# Mutating a minibinder against 5-hydroxyisourate hydrolase

The target was 5-hydroxyisourate hydrolase, an enzyme of uric acid breakdown.

Target sequence: MGSEAKHDPKTATLSSHVLDTSLGTPGKALSMKLFVQNEDGSYKALSSHKTNSDGRVKGFPTLVAGVYKLVFDTDGYYKAMNTECFYPECSVVFRTKLGEHYHVPLLVSPFGYTTYRGS

Starting binder, a helical protein of 68 residues: HMSLEEEFLERMRRDPAYRARVIETLRGWAEEPGMAPILRMVLENVEELSPEDRRFLEEAVARLEAMR

Here is the predicted structure of the unmutated complex.
């Protein structure tokens, strides 16, 4: 049984990796925050995370169906490397459905970022 | 003019040392099912891959997509 056999039909799961495209290496120690959207469109903070040496976050909470936002502290990341980043932060807003896994990676440089739904 | 993806892929094509660092990074991520799209993007857009690296990406993508 692969990892997909453990999808709980009552939850959604999340993972993320950061690739620093200016270096070609994992984006290590990059801070991010996860938010859930309320019915009025505002966001409520759920959790804070930092990528490990492999550029990944371990330990996102399980989610329910909804609208979520990941906010990546790219300015803090590049500032620690004495590099100016055009973006004070980068964010990705996405929807979830129960029973699915969402991989939301970030490819980042000081001058641009992009993401995909990886799964 | 160029998107981040276009700049990334262009550098992968023109800069062997950068390409090697990225491939090393992707090798460390090749067990994560959610990486298949990124691995496939590199496989499909970087003709300069060595035969060994191309085979690695082909096998990794096939394995990860079978897990989804």
């Amino acid at each position: 049984m692969g990892s997909e056999a453990k999808h709980d039909p009552k939850t959604a799961t999340l993972s993320s990796h950061v690739l620093d495209t200016s270096l070609g290496t994992p984006g290590k120690a990059l801070s991010m925050k996860l938010f859930v959207q309320n019915e009025d469109g505002s966001y409520k903070a759920l959790s804070s995370h930092k990528t490990n040496s492999d550029g990944r976050v371990k330990g996102f909470p399980t989610l329910v169906a909804g609208v979520y936002k990941l906010v990546f502290d790219t300015d803090g990341y590049y500032k620690a490397m004495n590099t100016e980043c055009f973006y004070p932060e980068c964010s990705v807003v996405f929807r979830t459905k129960l029973g699915e896994h969402y991989h939301v990676p970030l490819l980042v440089s000081p001058f641009g970022y992009t993401t995909y739904r990886g799964s | 003019h160029m998107s981040l993806e276009e700049e990334f892929l262009e550098r992968m094509r023109r800069d062997p040392a950068y390409r090697a660092r990225v491939i090393e990074t992707l090798r460390g991520w090749a067990e994560e099912p959610g990486m298949a799209p990124i691995l496939r993007m590199v496989l499909e857009n970087v003709e300069e891959l060595s035969p060994e690296d191309r085979r690695f990406l082909e096998e990794a993508v096939a394995r990860l997509e079978a897990m989804r």

The site spanned several target strands and their adjoining loops. It offered the hydrophobic L19 and L107, an accessible backbone from T21 to P26, and a polar patch of H17, H103 and R56. All structures and binding outcomes described here were predicted computationally, not measured. Each trial mutated the best design so far, called the reference.

## Trial 1: F8R/R21A/R68A

With F8R/R21A/R68A, predicted binding went down sharply. Binder F8 had rested against target L19 and T21, while the binder's R21 and R68 had hydrogen-bonded to the target backbone at L23 and G118, respectively. The variant could not be placed reliably. Losing those arginine bonds could have hurt, as could bringing a charge near a leucine.

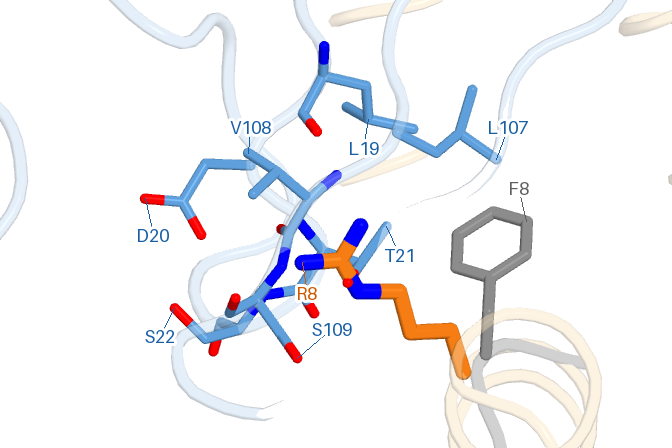
F8R overlaid on the reference pose near target L19, T21 and L107, with the old side chain gray, the new one orange and target residues blue. Only one of the repeated predictions is pictured each time, with dashes for its possible hydrogen bonds; a bond that most other predictions lack is treated as absent in the text.

## Trial 2: L4S/E32Y/M41I

Against the reference, L4S/E32Y/M41I likely tied on binding and was not kept. In helix 1, serine retained L4's contact with target G112 but lost target L107, V108 and S109. The binder's loop residue Y32 gave up target H103 for a hydrogen bond to target R56, and position 41 remained peripheral. Gains and losses may have cancelled.

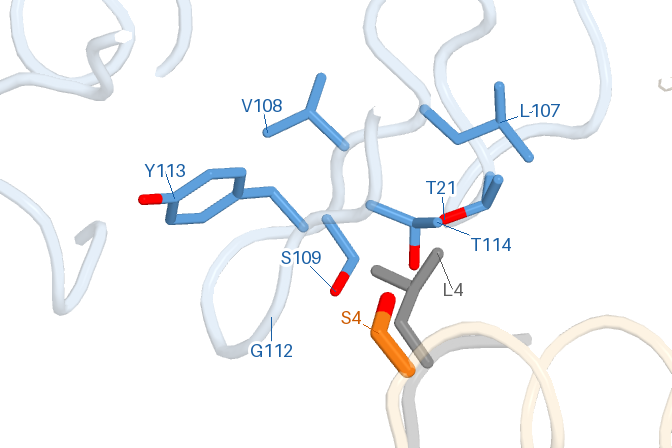
L4S beside target L107, V108, S109 and G112.

## Trial 3: R11E/E32D/I38N

Comparing R11E/E32D/I38N with the reference gave the reference a large predicted advantage. Binder R11 had bonded to the backbone of target S22, E32 had lain against target H17 and H103, and I38 against target L107 and Y116. No dependable pose emerged, but glutamate cannot replace arginine as a hydrogen-bond donor, and asparagine probably suited the hydrophobic patch poorly.

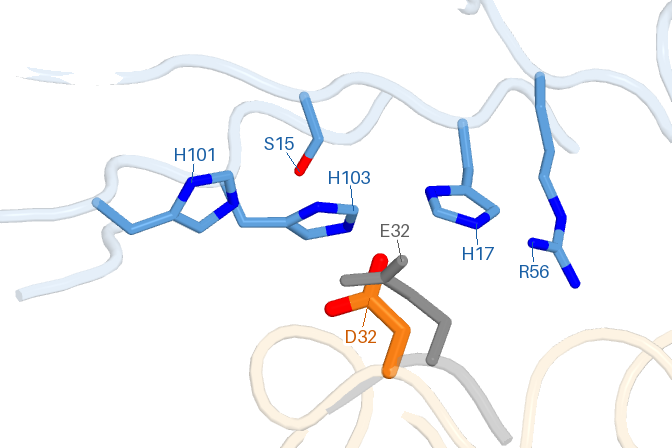
E32D near target H17, R56 and H103.

## Trial 4: Y18F/R21N/T25F

Predicted affinity after Y18F/R21N/T25F stood far below that of the reference. These helix 2 side chains had hydrogen-bonded to the target backbone at T21, L23 and G24, respectively. The phenylalanines removed the hydroxyls and asparagine shortened the reach, plausibly undoing that arrangement, although the new binding geometry was uncertain.

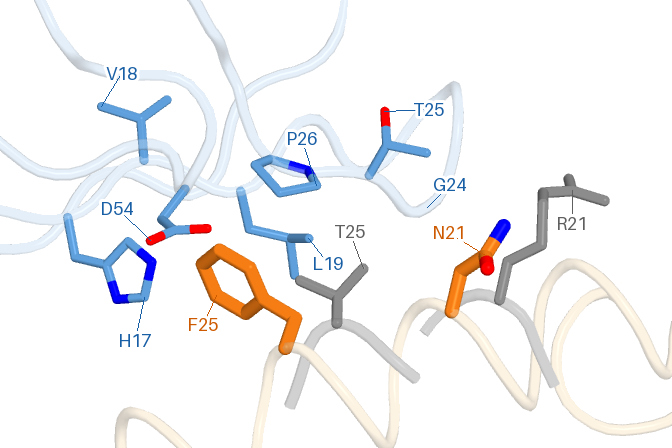
T25F and R21N near target L19, G24, T25 and P26.

## Trial 5: E5P/M35N/I38L

The binder with E5P/M35N/I38L was predicted to outbind the reference and replaced it. In helix 3, M35 had simply leaned on target H17, whereas N35 hydrogen-bonded to target H17 and H103. An amide can both donate and accept, making it a natural partner for histidines.

Binder P5 kept the contact with target T114, and L38 only grazed target L107 and Y116. Binder L4 also lost some packing, and binder T25 its hydrogen bond. N35 therefore seemed the likeliest source of the gain, though it was never tested alone.

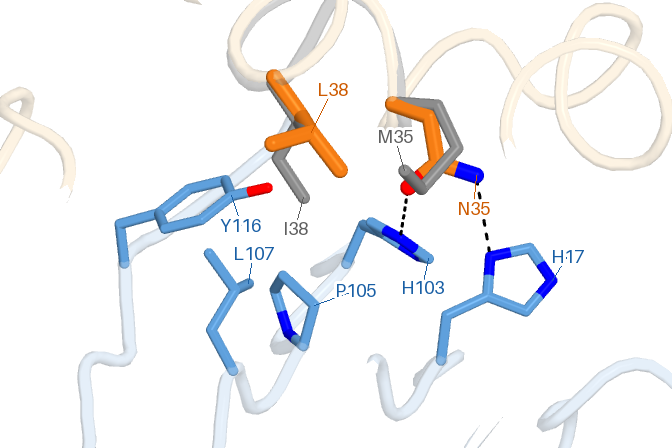
M35N and I38L beside target H17, H103, L107 and Y116.

## Trial 6: F8L/W29M/E31D

Bearing F8L/W29M/E31D, the binder was predicted to bind more strongly and became the reference. The mutated residues' own contacts did not explain this. Binder L8 only brushed target L19, M29 kept target H17 but lost tryptophan's other packing and its hydrogen bonds to target D54, and D31 preserved the salt bridge to target R56.

Elsewhere, binder L4 regained target L107, and binder T25 recovered its bond to target G24 and packed against target T25. Smaller side chains may have let the helices settle better.

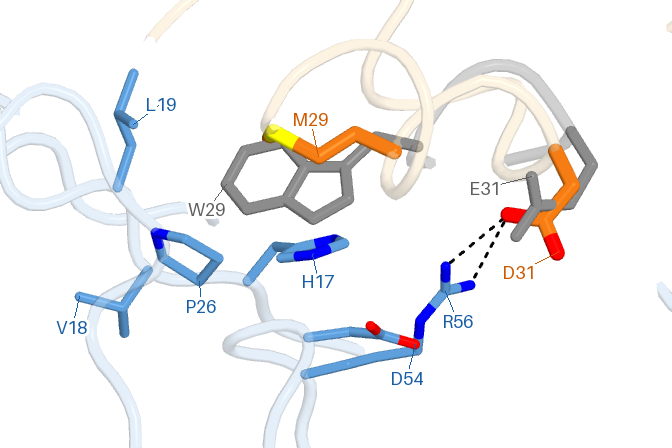
W29M and E31D near target H17, D54 and R56.

## Trial 7: L4M/R11W/M29P

Predicted binding fell steeply with L4M/R11W/M29P, leaving no trustworthy pose. Binder L4 had nestled among target T21, L107, V108 and Y113, R11 had bonded to target S22, and M29 had touched target H17. Proline may have distorted helix 2, but its effect could not be separated from the others.

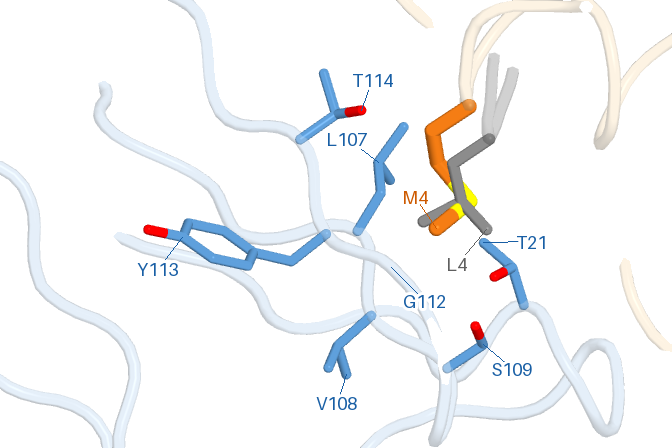
L4M among target T21, L107, V108 and Y113.

## Trial 8: R11M/V22I/R68N

R11M/V22I/R68N likely drew level with the reference on binding and was not adopted. The arginines' bonds to the backbone of target S22 and G118 disappeared. Binder I22 kept its main-chain bond to target G24 and, being larger, also reached target L19. Either the arginine bonds mattered little or new packing made up for them.

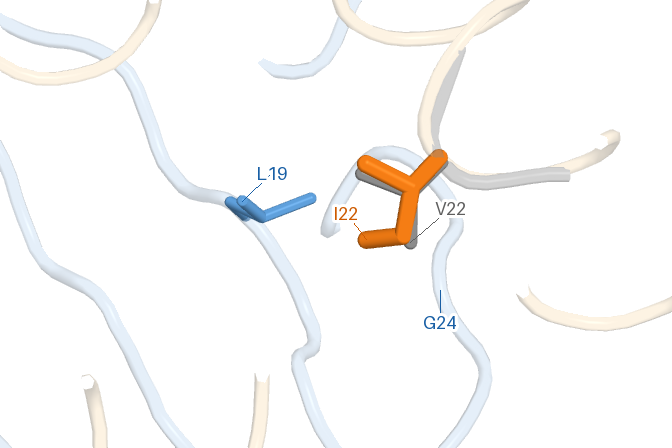
V22I beside target L19 and G24.

## Trial 9: D31E/P33S/G34S

Between D31E/P33S/G34S and the reference, predicted binding strongly favored the reference. The salt bridge to target R56 was lost, and the serines made only glancing contacts. Binder N35 traded its bond to target H17 for one to target Y116. Since E31 had formed the salt bridge earlier, the serines may have shifted the start of helix 3, where proline and glycine had shaped the backbone.

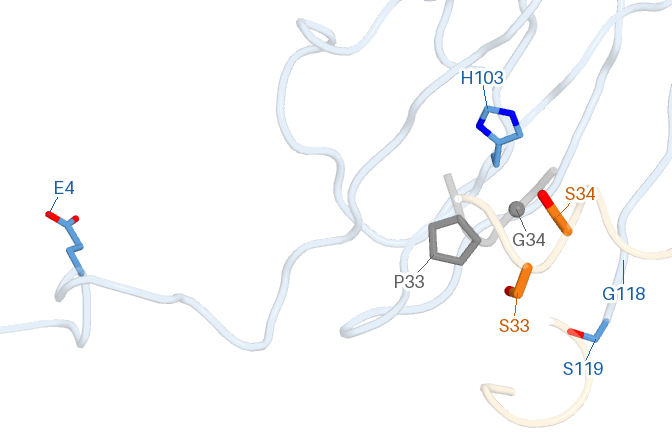
G34S and P33S near target H103, G118 and S119.

## Trial 10: L4E/G34A/M67G

After L4E/G34A/M67G, modelled affinity lay far below the reference's. Binder E4 hydrogen-bonded to target T21 and S109 but gave up target L107 and V108. Binder A34 pressed against target H103, while E32 and N35 lost their packing there, suggesting that the added methyl crowded them out. Binder position 67 had no lasting target contact in either design, though glycine could have loosened helix 4.

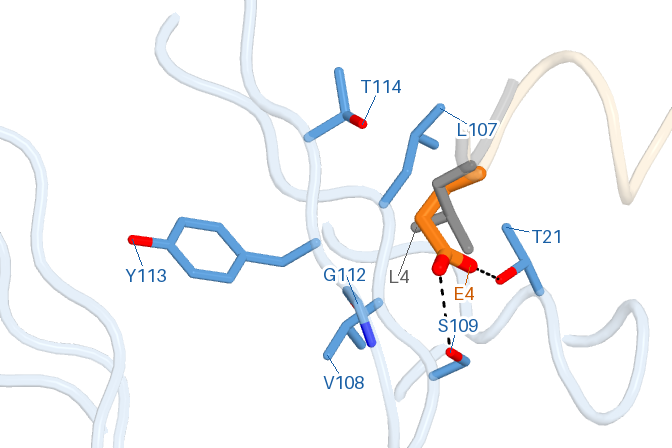
L4E beside target T21, L107 and S109.

## Trial 11: R21L/G28S/R68E

The binder with R21L/G28S/R68E was predicted to underperform the reference badly, and its placement was unresolved. Leucine could not reproduce binder R21's bond to the backbone of target L23, nor glutamate R68's bond to target G118. Binder G28 had bonded through its own backbone to target R56, an approach that a side chain might have obstructed.

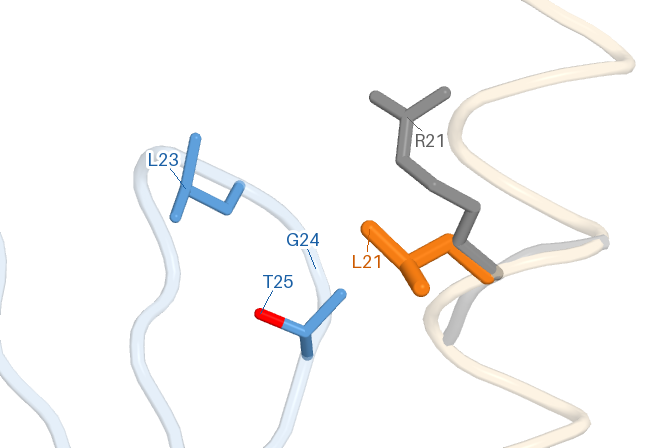
R21L overlaid on the reference pose beside target L23, G24 and T25.

## Trial 12: T25A/E32S/N35D

Carrying T25A/E32S/N35D, the binder was expected to bind less strongly. Binder A25 still touched target T25 and P26 but lost target L19 and, lacking a hydroxyl, the bond to target G24. Binder S32 scarcely reached target H103, while D35 kept the histidine hydrogen bonds without the packing. Those bonds apparently could not offset the thinner contact around them.

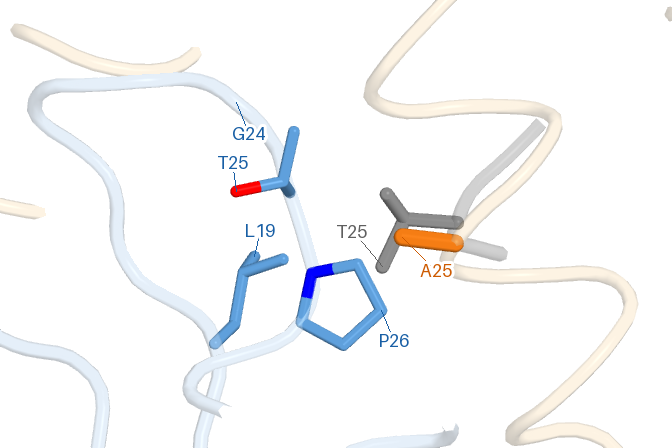
T25A near target L19, G24, T25 and P26.

## Trial 13: E32H/L38F/R68L

With E32H/L38F/R68L, computed binding dropped markedly. Binder H32 added a hydrogen bond to target S15, and F38 reached target L19 as well as L107, while L68 lost the bond to target G118. That loss had been tolerated in trial 8, so the contacts offered no clear explanation.

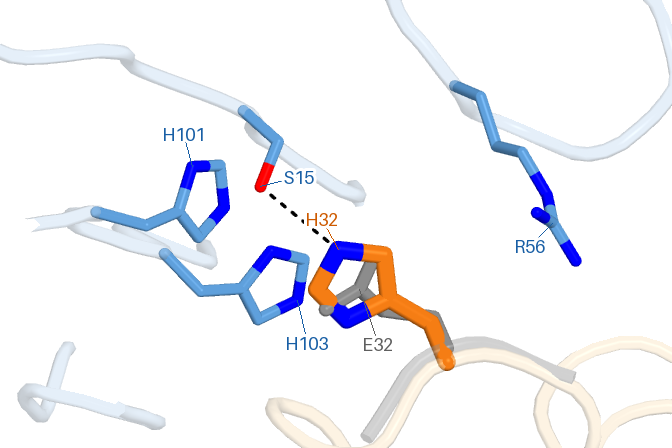
E32H near target S15, H101 and H103.

## Trial 14: P5I/L8R/R11Y

Against the reference, P5I/L8R/R11Y likely lost on binding by a wide margin. Binder I5 stayed on target T114 and R8 gained a bond to the backbone of target T21, but Y11 lost target S22 and L4 slipped off target L107. As in trial 1, arginine at position 8 may have been unwelcome beside a hydrophobic surface.

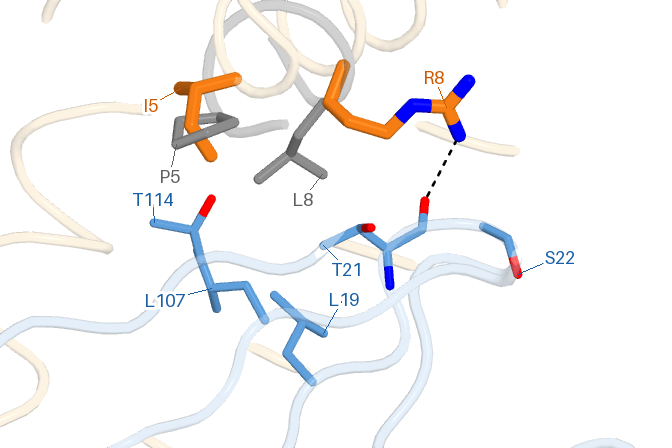
L8R and P5I near target L19, T21, L107 and T114.

## Trial 15: Y18I/E32A/L38F

Y18I/E32A/L38F versus the reference came out heavily in the reference's favor on predicted binding, with no convincing pose for the variant. Binder Y18 had bonded to the backbone of target T21 and covered target L23 and G24, and isoleucine offered neither the hydroxyl nor the ring. A32 also shortened a side chain that had met target H103, and L38F had already featured in a large decline, so the cause remained ambiguous.

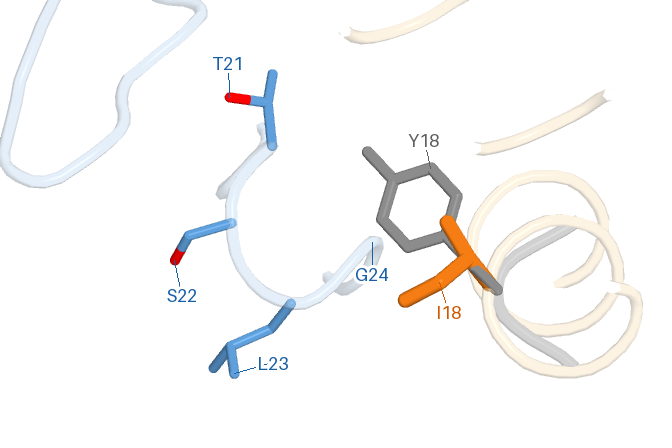
Y18I overlaid on the reference pose beside target T21, L23 and G24.

## Trial 16: L8A/Y18W/P33L

Predicted affinity after L8A/Y18W/P33L stood far beneath the reference's, and the complex could not be modelled with confidence. Binder L8 and P33 had made little or no target contact, which cast suspicion on tryptophan, bulkier than Y18 and lacking its hydroxyl for target T21. Changes to the binder's own fold were also possible.

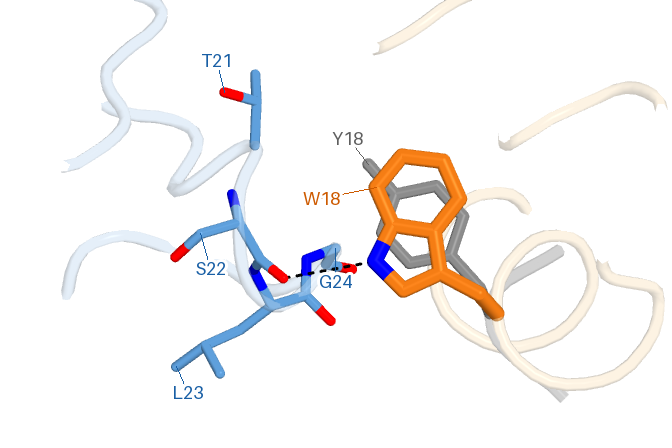
Y18W beside target T21, S22, L23 and G24.

## The resulting design: E5P/F8L/W29M/E31D/M35N/I38L

The best design came from trial 6 and included the mutations of trial 5. It was predicted to bind far better than the starting binder, with a confidently modelled interface.

Final sequence: HMSLPEELLERMRRDPAYRARVIETLRGMADEPGNAPLLRMVLENVEELSPEDRRFLEEAVARLEAMR

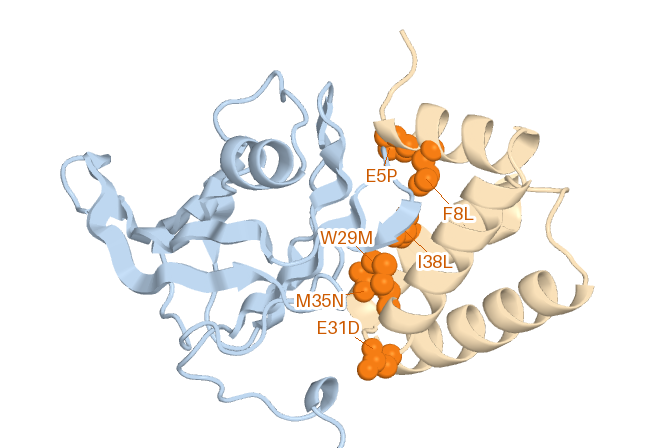
The final complex, with the target pale blue, the binder pale orange and side chains that differ from the start as orange spheres.

## What this target wanted from a binder

The predictions favored a helix 2 that hydrogen-bonded along the target backbone from T21 to G24, using binder Y18, R21 and T25 and the main chain of V22. Around target L19 and L107 they favored moderately sized hydrophobic residues, with leucines at binder positions 4, 8 and 38. At the polar patch, the preferred binder set the amide of N35 against target H17 and H103, flanked by M29 and E32, and the acidic D31 against target R56.

The predictions disfavored variants that stripped helix 2 of its hydrogen-bonding side chains, put charge at binder position 4 or 8, placed phenylalanine or asparagine at 38, introduced proline at 29, or replaced binder G28, P33 or G34. Binder R11 and R68 appeared more negotiable. Because mutations always came in groups, these preferences were inferences. Extra contacts alone did not ensure better predicted binding, and both gains came with side chains that were smaller overall.